# Mutations in a minibinder against an antibiotic biosynthesis monooxygenase

The target was an antibiotic biosynthesis monooxygenase from Roseobacteraceae, or possibly one domain of it.

Target sequence: MAVLVIAELKTAYERRDTLLEFVQTLAAHSRAEPGCLSYRPMLDVDQAGTIVIVEKWQSAAALEAHGQTAHMADFKAELGGVEVSIETFDIANPS

Starting binder: MKYKVKVSLNPNRSATFFFDGEQVRYRVKDGNGKEIPNPKVSEAKIEYGAKLFYSFFPDEVKKALKR

Backbone model:
Amino acid sequence: MAVLVIAELKTAYERRDTLLEFVQTLAAHSRAEPGCLSYRPMLDVDQAGTIVIVEKWQSAAALEAHGQTAHMADFKAELGGVEVSIETFDIANPS
Amino acid sequence: MKYKVKVSLNPNRSATFFFDGEQVRYRVKDGNGKEIPNPKVSEAKIEYGAKLFYSFFPDEVKKALKR
């Protein structure tokens, strides 16, 4: 069972561009992880300080391992003042 | 609540996991965000959501336990 993830990172608009740089670094490393099927950062057009990441993972185990990586730990160190919501959905494996 | 993990239970319901300052807890909400009192959630889903929260946000739990 693959997993679709929608992560929301909400910050003050003045910090958005700095946070986006960290998100792009995170995305590059995350795409190289075993079981990462896609990792797509996006800007929310209706919420100026919000970055959305749409992710697909091959399994729940792959997503759990992602949360424990060194590059995720490095990214989390930059989340002061950022609200984080991670929503997960079980999906059929993509073709 | 600054950090949340939401796990889909079915098309109309999700379980939201969060740290309340003492423990990781969850609430079930419907598709409109309305809380479902006394929900039935499988042990497997509860365990998965809690593990996922701890995997992504362990430092928030550690800070509270060090009070």
């Amino acid at each position: 069972m693959a997993v679709l993830v929608i992560a929301e990172l909400k910050t003050a608009y003045e910090r958005r561009d700095t946070l986006l740089e960290f998100v792009q670094t995170l995305a590059a490393h995350s795409r190289a992880e075993p079981g990462c099927l896609s990792y797509r950062p996006m800007l929310d057009v209706d919420q100026a300080g919000t970055i959305v990441i749409v992710e697909k993972w091959q399994s729940a185990a792959a997503l759990e391992a992602h949360g424990q990586t060194a590059h995720m730990a490095d990214f989390k160190a930059e989340l002061g003042g950022v609200e984080v919501s991670i929503e997960t959905f079980d999906i059929a494996n993509p073709s | 609540m600054k950090y949340k993990v939401k796990v889909s239970l079915n098309p109309n319901r999700s379980a939201t996991f969060f740290f309340d300052g003492e423990q990781v807890r969850y609430r079930v909400k419907d598709g409109n965000g309305k809380e479902i009192p006394n929900p039935k959630v499988s042990e497997a889903k509860i365990e998965y959501g809690a593990k996922l929260f701890y995997s992504f946000f362990p430092d928030e739990v550690k800070k509270a336990l060090k009070r």

All structures and binding outcomes were computed, and none was measured.

## The binder's first strand and first helix

Step 1 made the binder mutations F19->L and K51->R. F19 had no stable target contact, while helical K51 formed a salt bridge with target E64. Relative to the starting design, the first baseline, the variant was an equivalent binder in prediction and was not kept. L19 stayed off the interface and R51 preserved the bridge, suggesting that either cation suited this acidic partner.

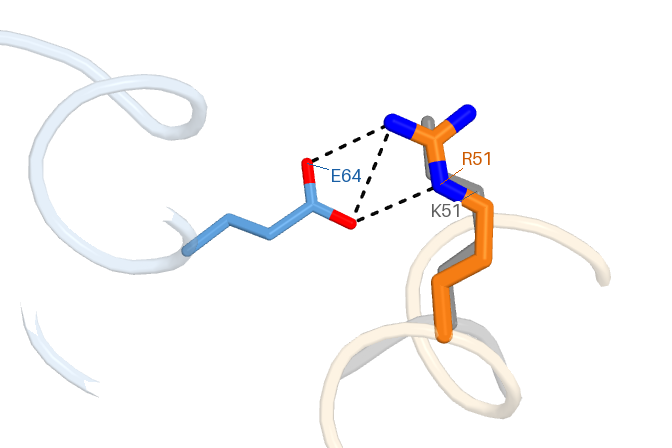
K51->R beside target E64, with the old side chain gray, the new one orange and the target blue. The close-ups each come from a single predicted structure, whose polar contacts are dashed; the text goes by what most predictions agree on, which may be fewer bonds.

Step 2 combined K6->P and K45->R. K6, in the first strand, made backbone hydrogen bonds with target I86 and T88 and lay against E87; helical K45 formed a salt bridge with target D90. The variant was predicted to hold the target far more loosely and was discarded. No reliable pose emerged. Proline lacks the amide hydrogen used in strand pairing, a plausible cause, although R45 was not tested alone.

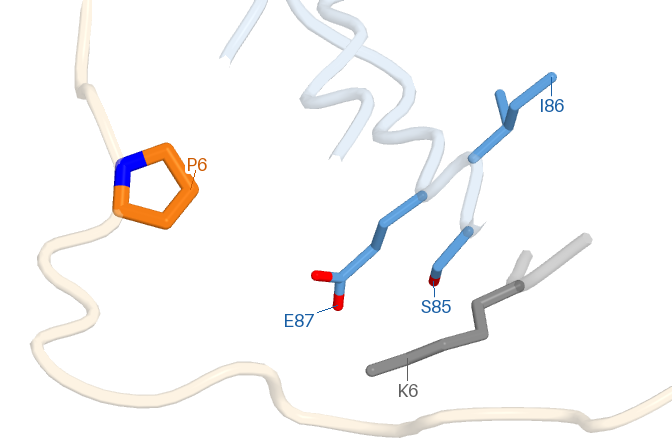
K6->P overlaid on the baseline pose, with target S85, I86 and E87.

Step 3 introduced V7->T and F57->Y. V7 grazed target T88, and F57, in the loop after the first helix, rested on target V84 and I86. The predicted hold loosened sharply, and the baseline stood. The complex could not be placed with confidence. Both mutations added a hydroxyl to a nonpolar site, which may have disturbed packing.

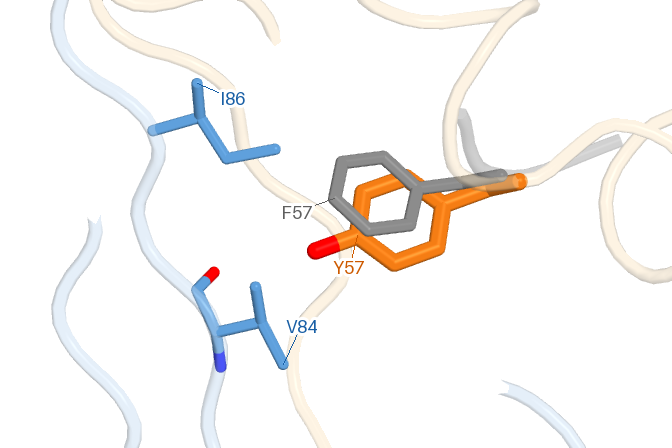
F57->Y overlaid on the baseline pose, with target V84 and I86.

Step 4 tested K6->R and K51->T, at the lysines lying against target E87 and E64, respectively. The computed result was an equivalent binder, which was not adopted. R6 retained the strand pairing and added a salt bridge to E87, whereas T51 touched E64 without bridging to it. The gain and loss may have cancelled.

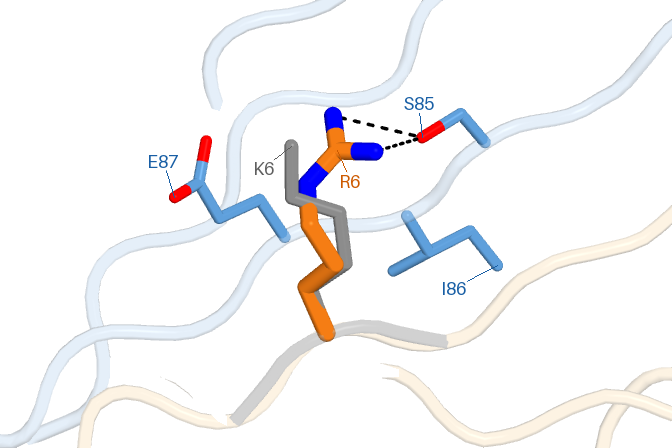
K6->R with target S85, I86 and E87.

## The helical face and the ends of the strand

Step 5 paired S8->H with Y48->F. S8 bonded to the backbone of target T88 and touched F89; Y48, in the first helix, rested on target A60. The variant was predicted to hold the target more tightly and became the baseline. H8 kept serine's contacts and added a hydrogen bond to target E87, while F48 also reached target L63 and T88. Binder S55 and F56 lost hydrogen bonds to target E64 and K76, though S55 now lay against G67. Either the new polar contact or the broader nonpolar packing could have been responsible.

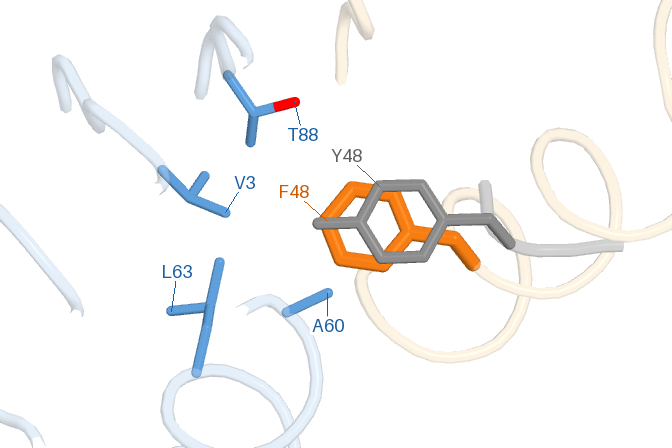
Y48->F with target V3, A60, L63 and T88.

Step 6 made Y3->N and F57->Y, replacing two rings that lay on target V84. The modelled hold loosened, and the pair was rejected. Y57 still touched V84 and hydrogen-bonded to its backbone, but N3 lost contact, and binder K2 and K4 no longer paired with V84. Removing the large side chain at position 3 may have let this end of the strand fray.

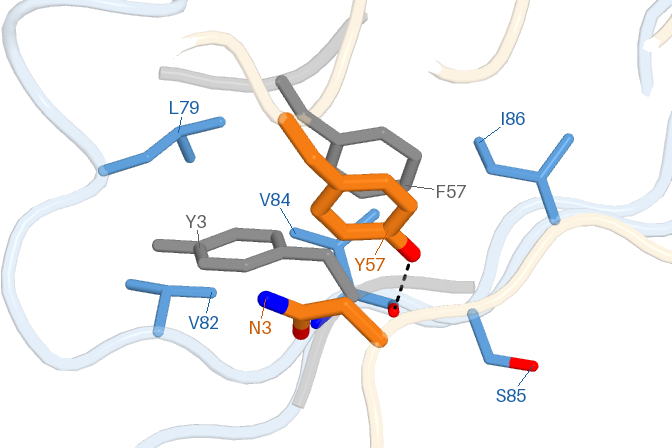
Y3->N and F57->Y with target L79, V82, V84, S85 and I86.

Step 7 introduced S55->I and F56->M in the first helix. S55 touched target G67 and made a backbone hydrogen bond to K76; F56 lay against target L63, H66, M72 and I86. The variant was a better predicted binder and replaced the baseline. I55 kept serine's contacts and extended to target E64, against which binder K51 also packed. M56 retained only M72 and I86, and binder F48 drew away from L63. Isoleucine may have covered the target helix better, or flexible methionine may have fitted more easily; the two were not separated.

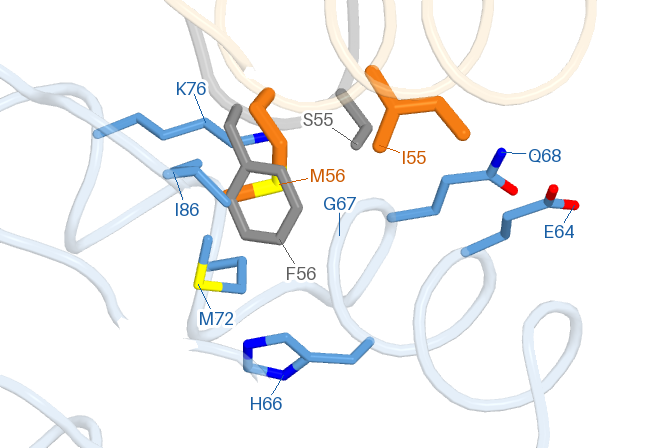
S55->I and F56->M with target E64, H66, G67, Q68, M72, K76 and I86.

Step 8 combined M1->L and Y3->F. The terminal M1 had no lasting target contact, and Y3 rested on target V84. The variant was expected to hold the target much more loosely and was dropped. L1 remained free and F3 still lay on V84, so the contacts did not explain the loss.

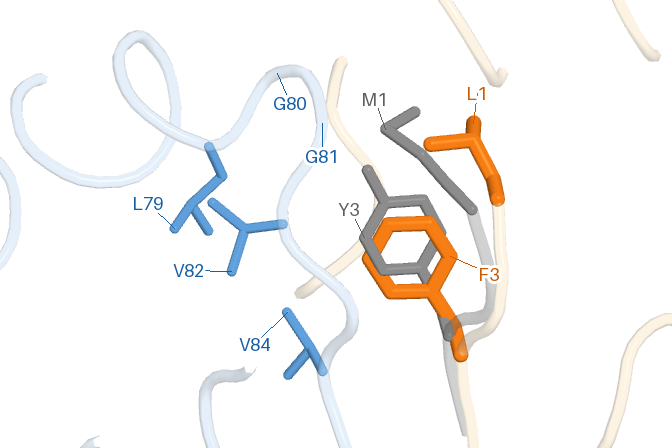
M1->L and Y3->F with target L79, G80, G81, V82 and V84.

Step 9 tested I55->R and M56->F. I55 covered target E64 and G67, and M56 touched target M72 and I86. The computed hold weakened, leaving the baseline in place. R55 exchanged E64 for packing and a hydrogen bond with target Q68, and F56 regained a broad footprint including target L63, H66 and G67. Extra contacts were not enough, perhaps because the bulkier pair fitted less comfortably.

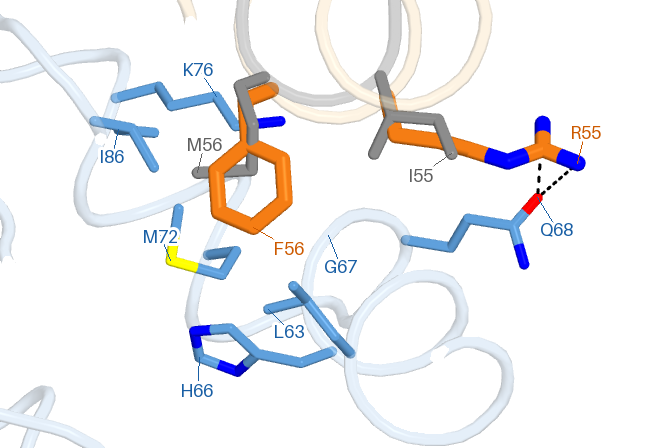
I55->R and M56->F with target L63, H66, G67, Q68, M72, K76 and I86.

Step 10 made M1->E and Y3->F, again changing the free terminus and the ring on target V84. The variant was predicted to bind as well as the baseline and was not retained. E1 made no stable contact, and F3 stayed on V84. The tyrosine hydroxyl thus seemed dispensable here, and the contrast with step 8 pointed to position 1, for reasons the contacts did not reveal.

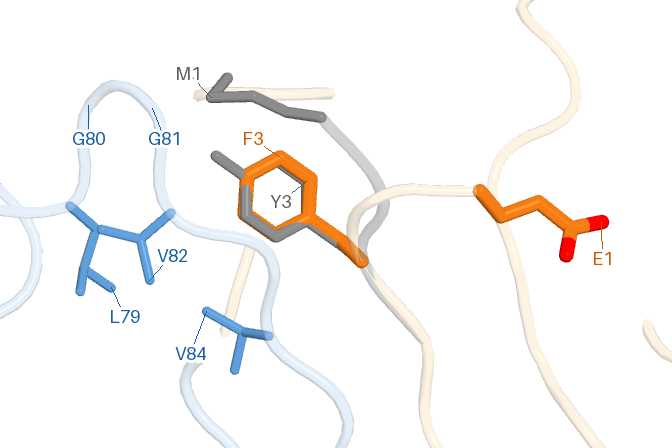
M1->E and Y3->F with target L79, G80, G81, V82 and V84.

## Side chains along the target strand

Step 11 paired H8->Y with F57->W. H8 hydrogen-bonded to target E87 and T88 and touched F89, while F57 spanned target V84 and I86. The variant held the target far more loosely in prediction and was set aside. Y8 preserved histidine's contacts and also packed against E87, and binder I55 reached target Q68, but W57 lost I86. Tryptophan may have been too large for the site, although Y8 could also have contributed.

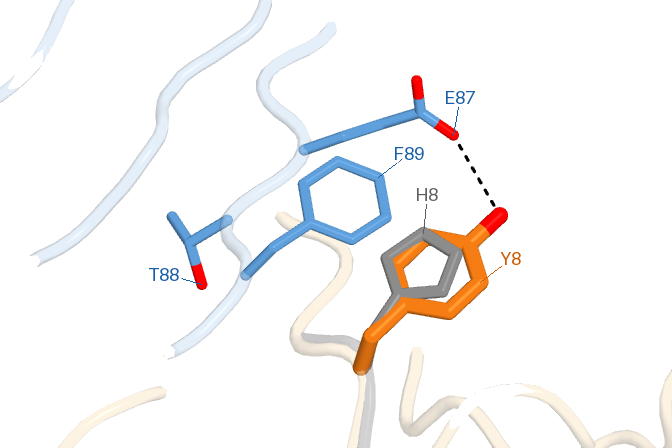
H8->Y with target E87, T88 and F89.

Step 12 combined F48->M, I55->Q, F57->V and P58->Y. On the target, F48 had touched A60 and T88, I55 E64 and G67, and F57 V84 and I86; P58, in the second helix, had only brushed K76. The predicted hold loosened greatly, and none was kept. No dependable pose was found. Several nonpolar contacts were altered together, which probably undermined this face.

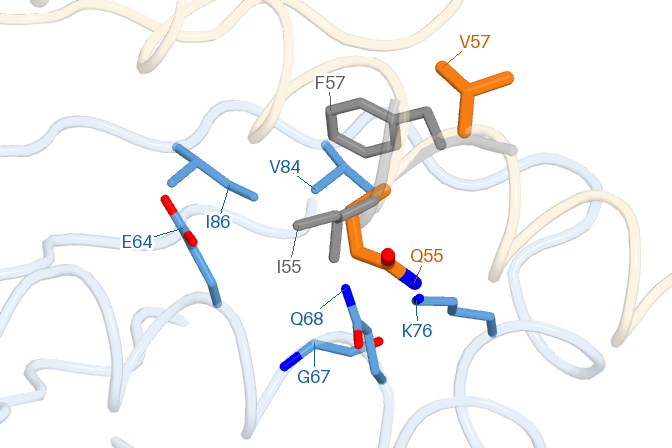
I55->Q and F57->V overlaid on the baseline pose, with target E64, G67, Q68, K76, V84 and I86.

Step 13 introduced M1->F, at the free terminus, and V7->Y, at the strand residue grazing target T88. The variant was a much poorer predicted binder and was rejected. Its pose was uncertain. Given this result and step 3, position 7 may have needed valine's size and nonpolar character, though position 1 had also appeared sensitive.

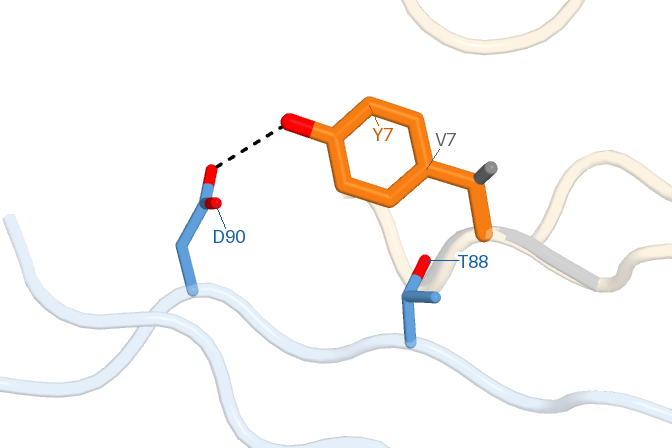
V7->Y with target T88 and D90.

## The scaffold and the rim of the interface

Step 14 made F19->L, Q23->E, P39->A and K51->R. The first three sites, in the second strand, third strand and a loop, lacked stable target contacts; K51 bridged to target E64. The variant was computed to hold the target more tightly, and all four were carried forward. R51 kept the bridge and the others stayed off the interface, so the contacts offered no explanation. Because L19 and R51 had been neutral together in step 1, E23 or A39 may have helped through the fold, although the baseline had since changed.

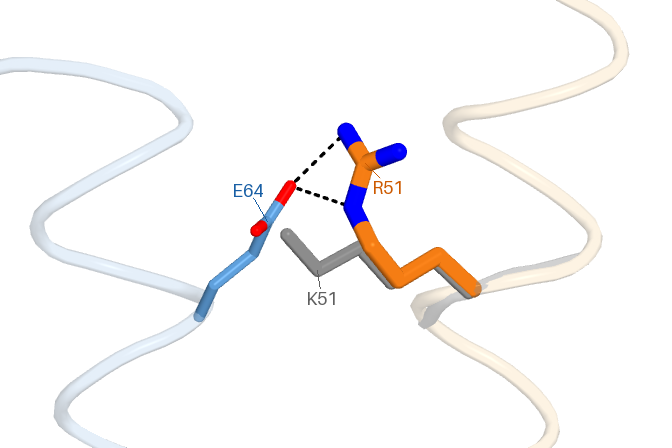
K51->R with target E64.

Step 15 tested K6->T, V7->L, H8->Y and K45->Y. In this baseline, K6 and K45 formed salt bridges with target E87 and D90, V7 grazed target T88, and H8 paired with T88 and touched F89. The modelled hold slackened markedly, and the set was discarded. Strand pairing survived, L7 packed against T88, Y8 hydrogen-bonded to E87 and Y45 to D90, and binder F48 reached target E64. Both salt bridges vanished, a likely cost, but positions 7 and 8 had also changed in earlier large losses.

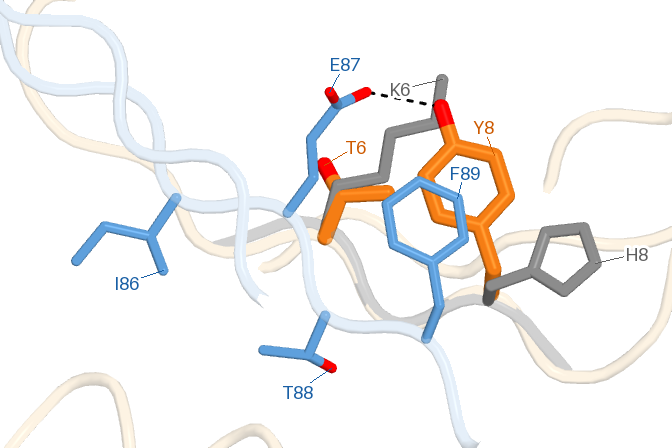
K6->T and H8->Y with target I86, E87, T88 and F89.

Step 16 combined Y3->M, K4->R, K45->Y and F57->V. On the target, Y3 lay on V84, K4 paired with V84 and I86 and touched S85, K45 bridged to D90, and F57 covered V84 and I86. The variant was a poorer binder in prediction and was not adopted. M3 kept V84 and R4 kept its pairing but left S85. Y45 only hydrogen-bonded to D90, and V57 merely brushed target K76. Binder V5 gained target I86, but binder K6 lost its bridge to E87 and binder K62 approached the like-charged K76. Reduced nonpolar cover and poorer charge matching probably both contributed.

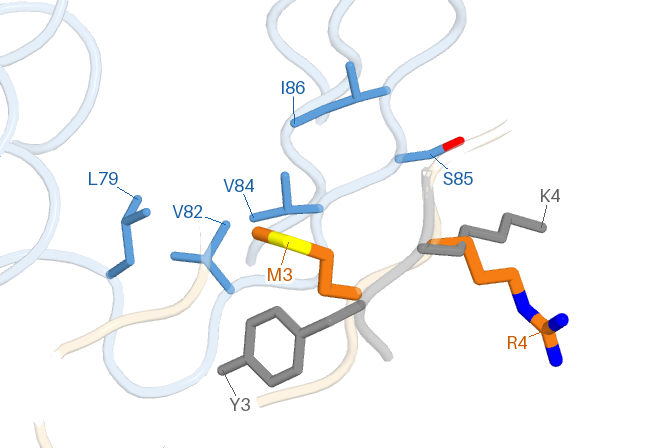
Y3->M and K4->R with target L79, V82, V84, S85 and I86.

Step 17 made K29->F in the third strand and A50->H in the first helix, neither site having a stable target contact. The variant was predicted to hold the target about as tightly as the baseline, which was retained. Both new residues stayed off the interface, and small packing gains and losses elsewhere apparently balanced.

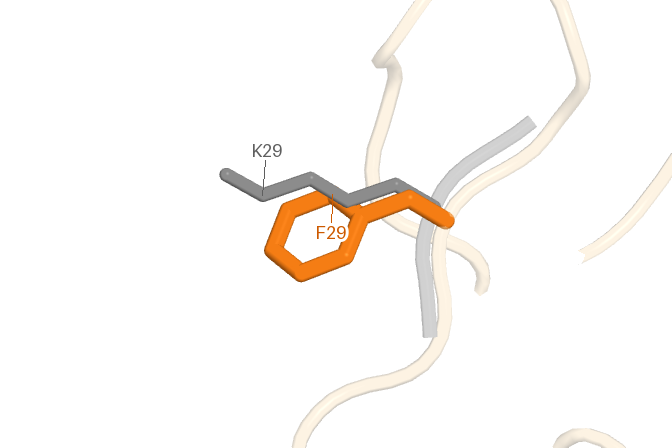
K29->F, with no target residue near enough to be drawn.

## What the target favored

The best design came from step 14 and carried S8->H, F19->L, Q23->E, P39->A, Y48->F, K51->R, S55->I and F56->M. It had a confidently modelled interface and was predicted to bind far better than the starting design.

Final binder: MKYKVKVHLNPNRSATFFLDGEEVRYRVKDGNGKEIPNAKVSEAKIEFGARLFYIMFPDEVKKALKR

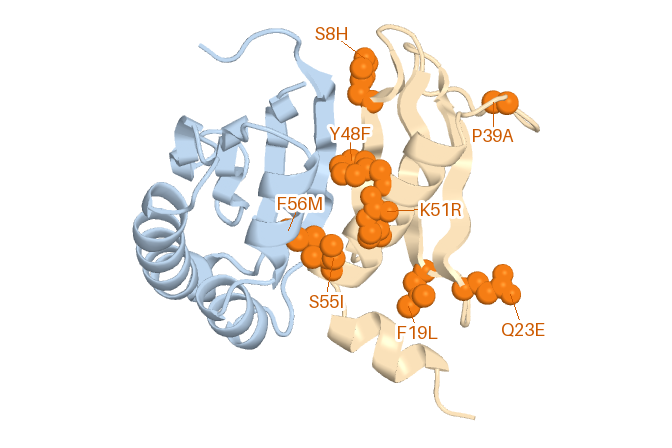
The final complex, with the target pale blue, the binder pale orange and the side chains changed from the start as orange spheres.

The predictions favored a binder strand paired through positions 2, 4, 6 and 8 with the backbone of target V84, I86 and T88. They favored an aromatic residue at binder position 3 over target V84, histidine at 8 beside target F89, and phenylalanine at 57 across V84 and I86. In the binder helix, nonpolar F48, L52, I55 and M56 covered target A60, L63, G67 and M72. Cations at binder positions 6, 45 and 51 matched target E87, D90 and E64.

The predictions disfavored variants with proline in the paired strand, asparagine at 3, tyrosine at 8 or 45, the R55 and F56 pair, or any tested replacement of V7 or F57. Every mutation was made alongside others, so these preferences remained inferences, and additional contacts alone did not signal tighter predicted binding.